# Substitutions in an antibody Fv against an Enterococcus post-transcriptional regulator

A tryptophan on an aromatic-rich helix near the N terminus marks the site addressed here on the target, a post-transcriptional regulator from Enterococcus. The sequence used may represent a single domain of the protein. All structures and binding effects described below come from computational prediction, and none is measured.

Target sequence: MKWWEKWYFGKSLRQKLSEFHGAGYEHVTIAELWEYCQWLWSKKKVQKKSEQRQLLQQVTPYDFFDYQQIQIRTHQESLQEMEDFSDLF

Starting Fv: VH: EVQLVESGGGLVQPGGSLRLSCAASGFTFSDSFMNWVRQAPGKGLEWVGEIEIKAYDYTTHYAESVKGRFTISRDDSKNSLYLQMNSLKTEDTAVYYCARPQPPLGDDLTEEERMSPWGQGTTVTVSS VL: DIVMTQTPLSLSVTPGQPASISCKSSQSLQVSEDITLLNWVLQKPGQSPQRLIYEVSNRDSGVPDRFSGSGSGTDFTLKISRVEAEDVGVYYCMQLKDPITFGQGTKLEIK

In silico complex, binder last:
């Protein structure tokens, strides 16, 4: 995060992280949440920072966890694709 | 009332050390990034450095002119900000302010969170 | 570092007349479609600095409406529609995008 991003999003990120920890997701970090937020904003094609902050405020642990599972599966599929490709050479 | 009060300024010889303090009140100090800004006699404002909050591991940032000589620290239990100045040079002669420069504001900030307080300053004179 | 250049560096104004201060940055201060990280700070004689304007055009609480800020990208202006004696001091533009830097200051005096 750039330092001005810490100022602009910082309160919303800390509030959301507290919500996650209170729901039993105590190992979630600001860095992981920030990564998810950047992915979400890109996916929804939201460029205005004020709208990005509004989307962050609507993030749930369920949506975050679903994202984490998709990332794990995509990584496994990429590794398998690399292995299959190596058989051709 | 939101207040920042600096102390610890004085006369020191080149190569000497000095520690400045800033006492904060009337706002949630532990949630605030804090800055030191200085002003040499008859000159403009110069940013010295910044310290972040606990959530970001108290990360510090410094102007190139002071890097390696100055150390910013904080004690959130005492609502206090510090500037340790070592290897002082005559060019470090200035009034030193502690401040909370306010970054971009959103609708979810309280009036206190939107304020941009500056202290009254403390004078450091580096002279032989 | 982002260089902030103010013009003029000194301004002498008859009371009741307008004043205008220009500030130019070496890089765009716009970080998004809706955020530009430029503030204006006033230091009155014998006092510490105080913020007047944040995010280009937003007046702080207690700042008279005769002060207005405008601009975008790299070019910014602070205007005082009718200068009063209490407006004397040094005005700084200030960027918050990358290590904070200030303009050189513009000293406003009453003629």
């Amino acid at each position: 995060m750039k330092w001005w991003e810490k100022w602009y999003f910082g309160k919303s990120l800390r509030q959301k992280l507290s919500e996650f920890h209170g729901a039993g997701y105590e190992h979630v970090t600001i860095a992981e949440l920030w990564e998810y937020c950047q992915w979400l904003w890109s996916k929804k094609k939201v460029q205005k920072k004020s709208e990005q902050r509004q989307l962050l405020q609507q993030v749930t642990p369920y949506d975050f966890f679903d994202y984490q599972q998709i990332q794990i599966r995509t990584h496994q599929e990429s590794l398998q694709e690399m292995e299959d490709f190596s058989d051709l050479f | 009332e939101v207040q920042l009060v600096e102390s610890g300024g004085g006369l020191v010889q080149p190569g000497g050390s000095l520690r400045l303090s800033c006492a904060a009140s009337g706002f949630t100090f532990s949630d605030s990034f804090m800055n030191w800004v200085r002003q040499a006699p008859g000159k403009g404002l110069e940013w010295v450095g910044e310290i972040e909050i606990k959530a970001y591991d108290y990360t510090t940032h410094y102007a190139e002119s002071v890097k390696g000589r100055f150390t910013i620290s904080r004690d959130d239990s005492k609502n206090s900000l510090y500037l340790q100045m070592n290897s002082l040079k005559t060019e470090d002669t200035a009034v030193y302010y502690c401040a909370r420069p306010q970054p971009p504001l959103g609708d979810d900030l309280t009036e206190e969170e939107r304020m941009s307080p500056w202290g009254q300053g403390t004078t450091v004179t580096v002279s032989s | 570092d982002i260089v902030m250049t103010q013009t003029p560096l000194s301004l002498s104004v008859t009371p009741g007349q307008p004043a205008s201060i220009s500030c130019k940055s070496s890089q765009s201060l716009q970080v998004s479609e809706d955020i530009t990280l430029l503030n204006w700070v006033l230091q009155k004689p014998g006092q510490s600095p105080q913020r007047l304007i944040y995010e280009v055009s937003n007046r702080d609480s207690g700042v008279p409406d005769r002060f207005s800020g405008s601009g975008s990208g790299t070019d910014f202006t602070l205007k005082i529609s009718r200068v009063e004696a209490e407006d004397v001091g040094v005005y700084y533009c200030m960027q918050l995008k990358d290590p904070i830097t200030f303009g050189q200051g513009t000293k406003l005096e009453i003629k």

Binder residues carry the prefix H: for the heavy chain or L: for the light chain, and target residues have no prefix. Numbering runs sequentially along each chain and follows no antibody scheme.

In the starting model, that tryptophan, W7, lies against H:F33, H:Q102 and H:P103. Its neighbours W3, W4 and Y8 meet aliphatic side chains of the light chain, while K6, K11 and K48 form salt bridges with H:E52, H:E113 and L:E33, respectively. Each variant is built on the best design so far and compared with it.

## H:A55L

If H:A55L is tested, it should come out ahead of the starting design. The alanine in CDR-H2 only grazes R14 and I30, whereas leucine rests against both. The longer side chain probably fills space beside the isoleucine and the aliphatic stem of the arginine. The substitution is carried forward.

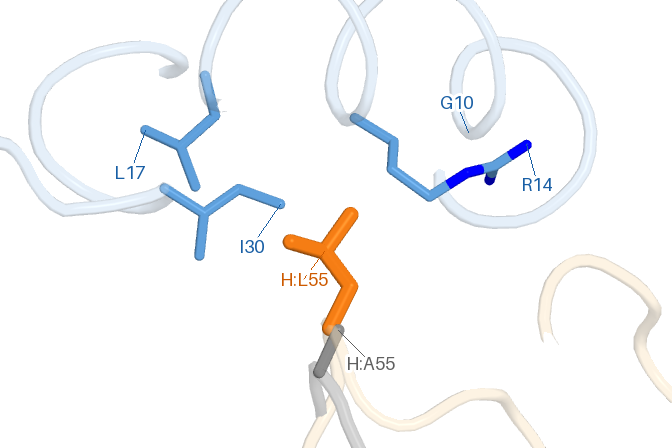
H:A55L beside G10, R14, L17 and I30, with the old side chain in gray, the new one in orange and target residues in blue. In every panel, a dashed line is a polar contact in that particular model; the text follows the consensus of the predictions, so the two can differ.

## H:L105I

The CDR-H3 substitution H:L105I is predicted to leave binding as it is. The leucine makes a backbone hydrogen bond to R53, and the isoleucine instead lies against W7 and Y8. A polar contact may simply be traded for nonpolar ones of similar worth. H:L105 stays.

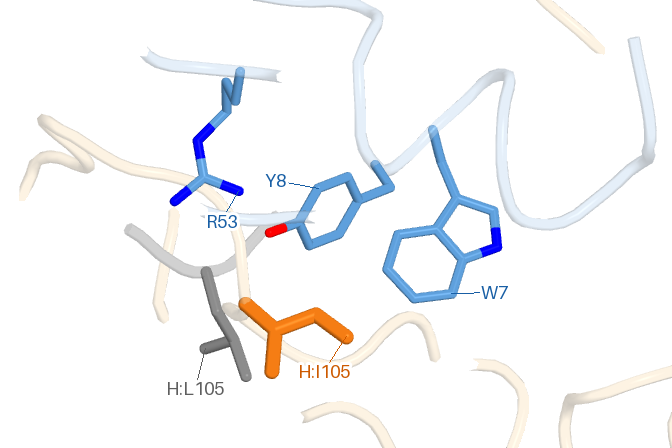
H:L105I with target residues W7, Y8 and R53.

## L:E33Q

According to the prediction, L:E33Q makes the binder no better or worse at holding the target. The CDR-L1 glutamate sits against K48, while the neutral glutamine only brushes Q47 and K48. Elsewhere, R53 gains a salt bridge with H:D107 and loses its hydrogen bond to the H:L105 backbone, so the changes may offset one another. The glutamate is retained.

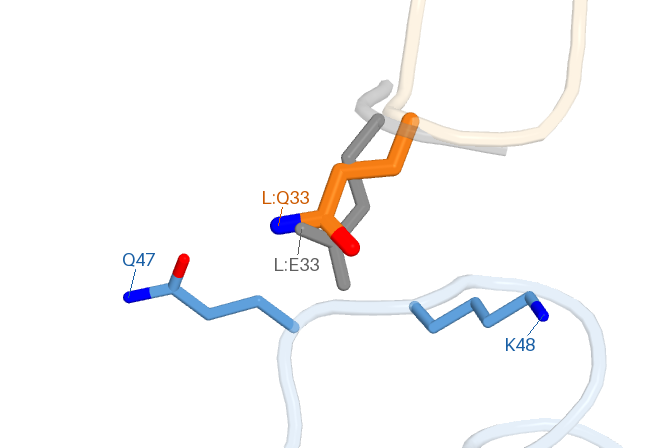
L:E33Q next to Q47 and K48 of the target.

## H:D108L

A variant carrying H:D108L should come out level with the best design so far. This CDR-H3 position keeps its backbone hydrogen bond to K11, which needs no particular side chain. The aspartate's hydrogen bond to Q57 disappears, apparently at little net cost. The substitution is not adopted.

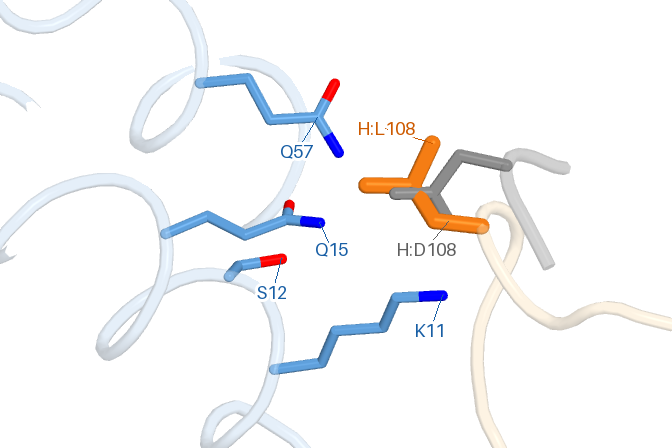
H:D108L among target residues K11, S12, Q15 and Q57.

## L:I35L

In CDR-L1, L:I35L is predicted to strengthen binding. Isoleucine contacts Y8 and K49, and leucine keeps both while also reaching W4. Further contacts appear between H:Q102 and W3, L:P99 and W3, and L:L96 and W7. Moving the branch one carbon outward, at unchanged size, plausibly lets the Fv settle more closely around the aromatic cluster. The best design so far becomes H:A55L + L:I35L.

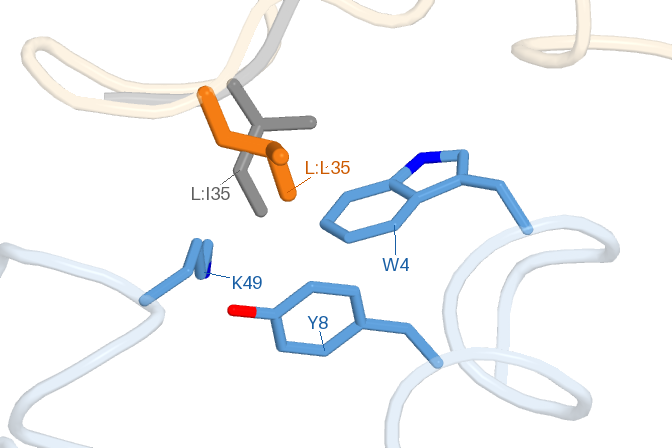
L:I35L with target residues W4, Y8 and K49.

## L:P99S

The prediction has the binder holding the target about equally well with L:P99S. The CDR-L3 proline lies against W3, which serine hardly reaches. This contact therefore seems to contribute little by itself. The proline remains.

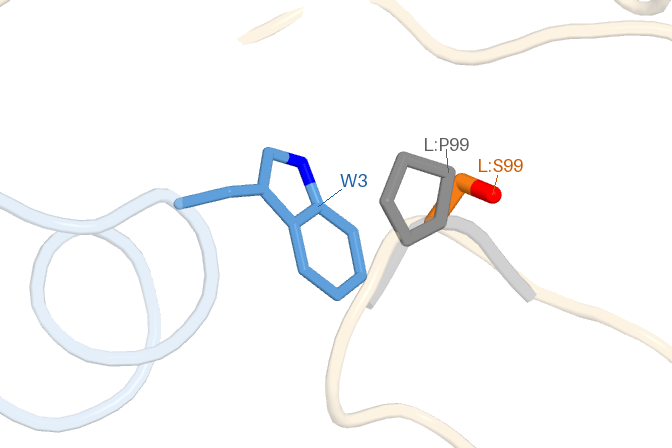
L:P99S beside W3 of the target.

## H:L55A

If the reversion H:L55A is tested, it should fall behind the best design so far. The leucine's close contacts with R14 and I30 become marginal with alanine. CDR-H3 also changes: H:P103 gains W7, while H:Q102 loses W3 and H:L105 loses W7. The result supports the inference that a methyl group is too short for this patch, and H:L55 is kept.

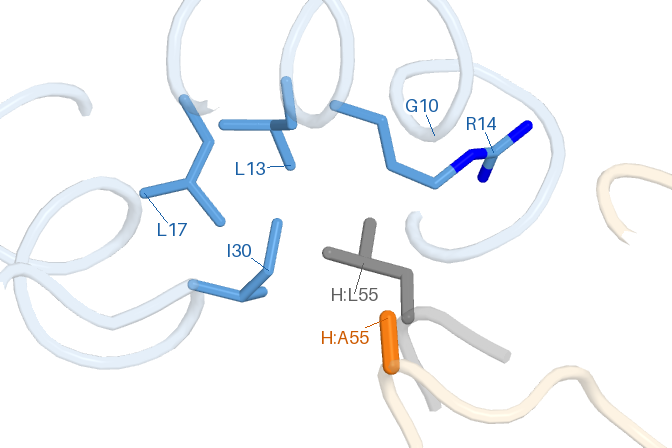
H:L55A with target residues G10, L13, R14, L17 and I30.

## H:Y56F

The CDR-H2 substitution H:Y56F strengthens modelled binding. Tyrosine touches M1 and K6 and hydrogen-bonds to the K6 backbone. Phenylalanine gives up that bond, keeps both neighbours and adds G10, while H:Q102 loses contact with W3. Without its hydroxyl, the ring may sit closer to the helix where glycine leaves room. The substitution joins H:A55L + L:I35L.

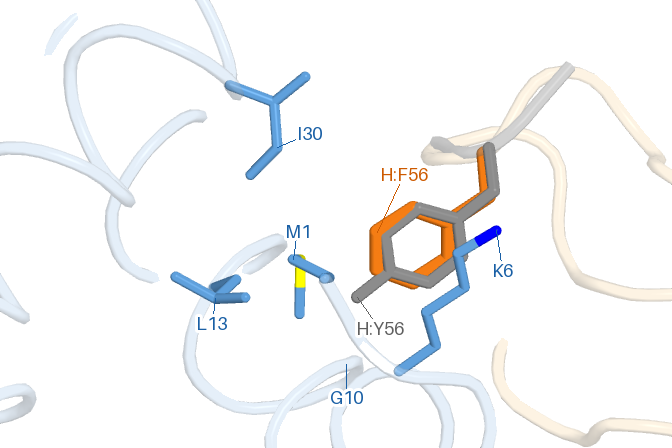
H:Y56F near M1, K6, G10, L13 and I30 of the target.

## H:Y58G

According to the prediction, H:Y58G neither tightens nor loosens the hold on the target. Neither residue makes a persistent target contact from this CDR-H2 position. New contacts of H:I53 with G10 and H:Q102 with W3 bring no evident net benefit. The tyrosine stays.

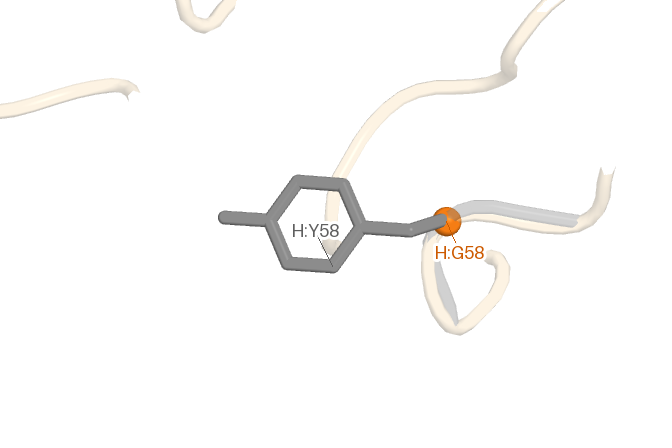
H:Y58G, with no target residue near enough to be drawn.

## L:K97Y

On testing, L:K97Y should finish even with the best design so far. The CDR-L3 lysine skims W3 and W4, whereas tyrosine makes firm contact with W4. The contacts do not explain why the added aromatic packing brings no gain. The variant is set aside.

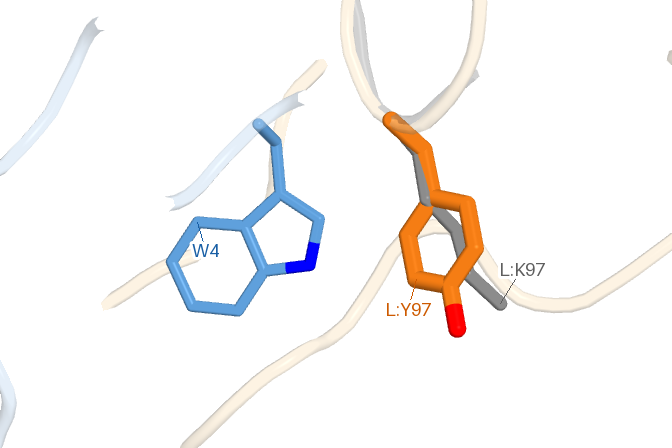
L:K97Y beside target residue W4.

## L:S32D

L:S32D, in CDR-L1, is expected to leave binding essentially unchanged. Serine contacts K49, and aspartate adds both K48 and a hydrogen bond to the K49 backbone. Nearby, L:D34 loses its own bond to that backbone and gains a salt bridge with K48. H:Q102 also picks up W3, while the L:L96 backbone bond to W7 is lost. The extra charge appears mainly to redistribute interactions, and the serine is retained.

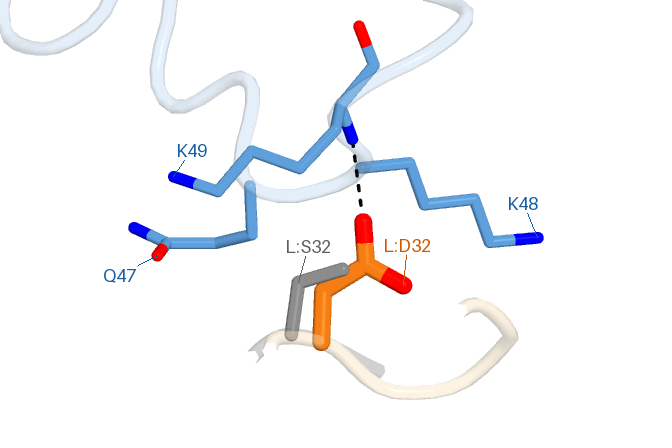
L:S32D with target residues Q47, K48 and K49.

## L:L35W

By the prediction, L:L35W makes the binder worse at holding the target. Tryptophan meets the same W4, Y8 and K49 as leucine, and L:D34 gains a salt bridge and a backbone hydrogen bond with K49. Across the interface, however, H:D31 loses R14, H:P104 loses K11, and H:L55 exchanges L13 for G10. The bulky indole in CDR-L1 may shift the Fv enough to disturb the fit of the heavy chain. L:L35 is kept.

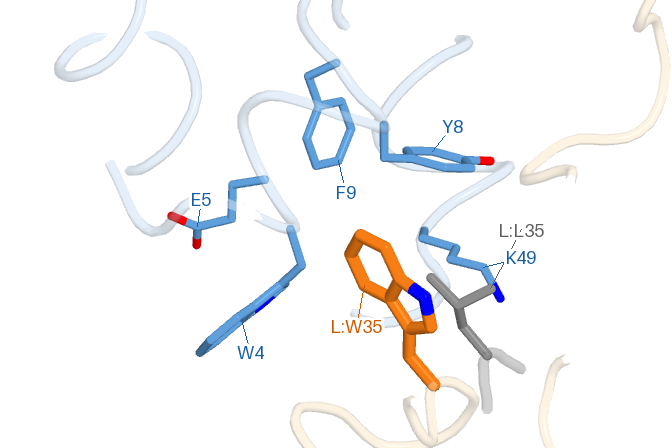
L:L35W among W4, E5, Y8, F9 and K49 of the target.

## H:L109I

If H:L109I is tested, it should match the best design so far. Both isomers rest against K11 from CDR-H3, which suggests that this contact is insensitive to where the side chain branches. The leucine remains.

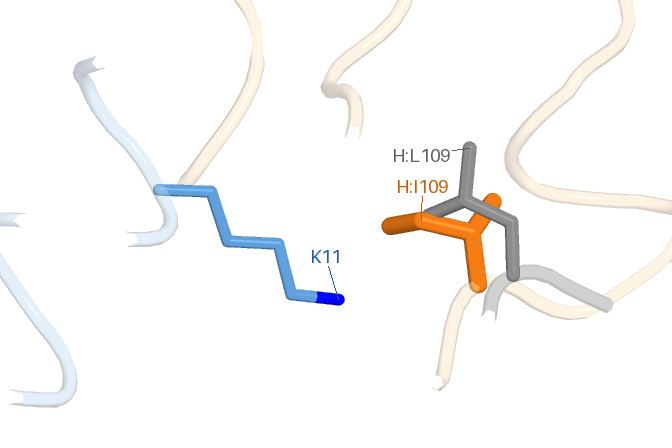
H:L109I next to target residue K11.

## H:Q102N

Shortening a CDR-H3 amide with H:Q102N leaves computed binding about where it is. Asparagine contacts W7 as glutamine does, so the extra methylene seems dispensable. The substitution is not carried forward.

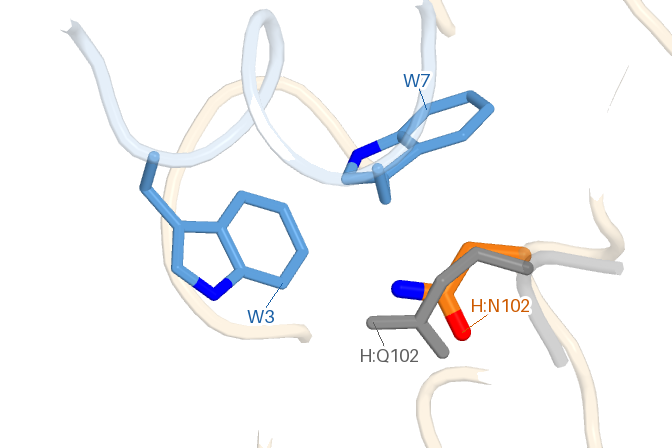
H:Q102N with target residues W3 and W7.

## L:L96M

The prediction finds the binder no better or worse at holding the target with L:L96M. Methionine preserves the packing of this CDR-L3 position against W7 but lacks the leucine's backbone hydrogen bond to it. The nonpolar contact may matter more than that bond. L:L96 stays.

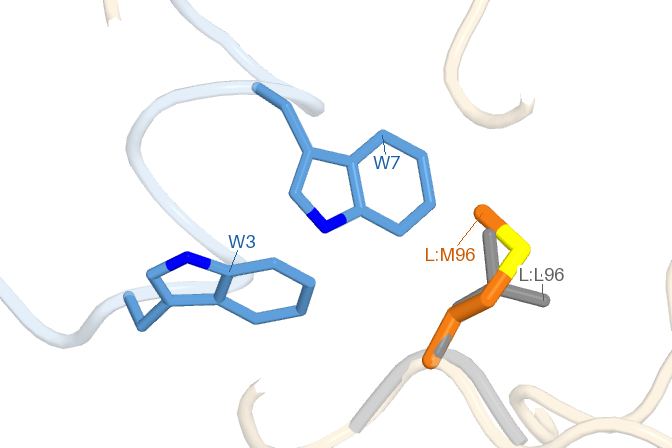
L:L96M beside W3 and W7 of the target.

## H:L55N

A variant with H:L55N should come out behind the best design so far. In the current model, leucine lies against L13, R14 and I30. Asparagine keeps R14 and I30 but loses L13, and a new contact between H:F56 and I30 does not make up the difference. The two side chains are similar in shape, so a polar amide probably suits this largely nonpolar patch poorly. The leucine is retained.

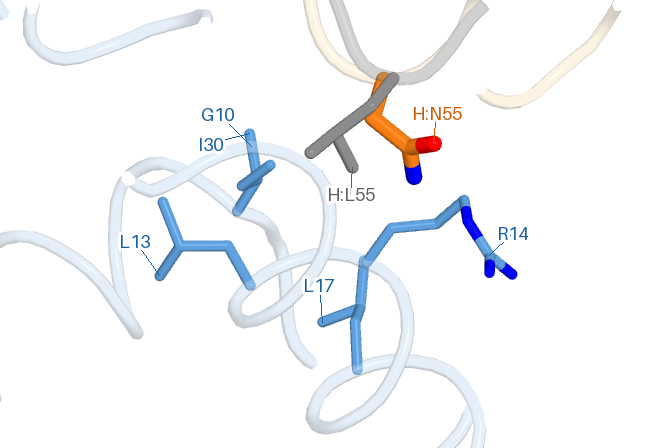
H:L55N with target residues G10, L13, R14, L17 and I30.

## H:A55L + H:Y56F + L:I35L

The best design overall is H:A55L + H:Y56F + L:I35L. It is predicted to be far better than the starting Fv, and its interface is modelled with confidence.

Final Fv: VH: EVQLVESGGGLVQPGGSLRLSCAASGFTFSDSFMNWVRQAPGKGLEWVGEIEIKLFDYTTHYAESVKGRFTISRDDSKNSLYLQMNSLKTEDTAVYYCARPQPPLGDDLTEEERMSPWGQGTTVTVSS VL: DIVMTQTPLSLSVTPGQPASISCKSSQSLQVSEDLTLLNWVLQKPGQSPQRLIYEVSNRDSGVPDRFSGSGSGTDFTLKISRVEAEDVGVYYCMQLKDPITFGQGTKLEIK

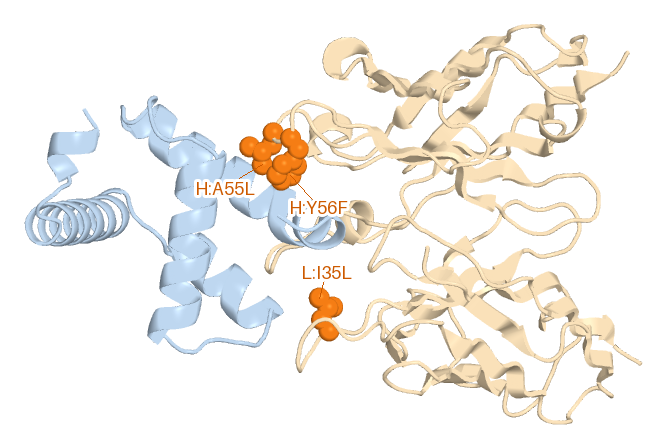
The whole complex, with the target in pale blue, the binder in pale orange and the side chains from H:A55L + H:Y56F + L:I35L as orange spheres.

The modelled interface centres on the target's aromatic cluster. W3 is held by H:E50, H:H61, L:P99 and L:I100, and W4 by L:V31, L:L35 and L:L37. W7 meets H:F33, H:Q102, L:L37 and L:L96, while Y8 meets H:L105 and L:L35. Around them, salt bridges pair H:D31 with R14, H:E52 with K6, H:E113 with K11 and L:E33 with K48. Most of these binder positions are not varied, so their individual importance remains open.

The predictions favor well-fitted nonpolar side chains at three positions. Leucine is preferred at H:55, against L13, R14 and I30. Phenylalanine is preferred to tyrosine at H:56, against M1, K6 and G10. Leucine is preferred to isoleucine at L:35, where it reaches W4 as well as Y8 and K49. The charge changes tried in CDR-L1 and the substitutions tried in CDR-H3 and CDR-L3 offer no predicted advantage, even when they add contacts. The choices to avoid are a side chain as short as alanine or as polar as asparagine at H:55, and one as bulky as tryptophan at L:35.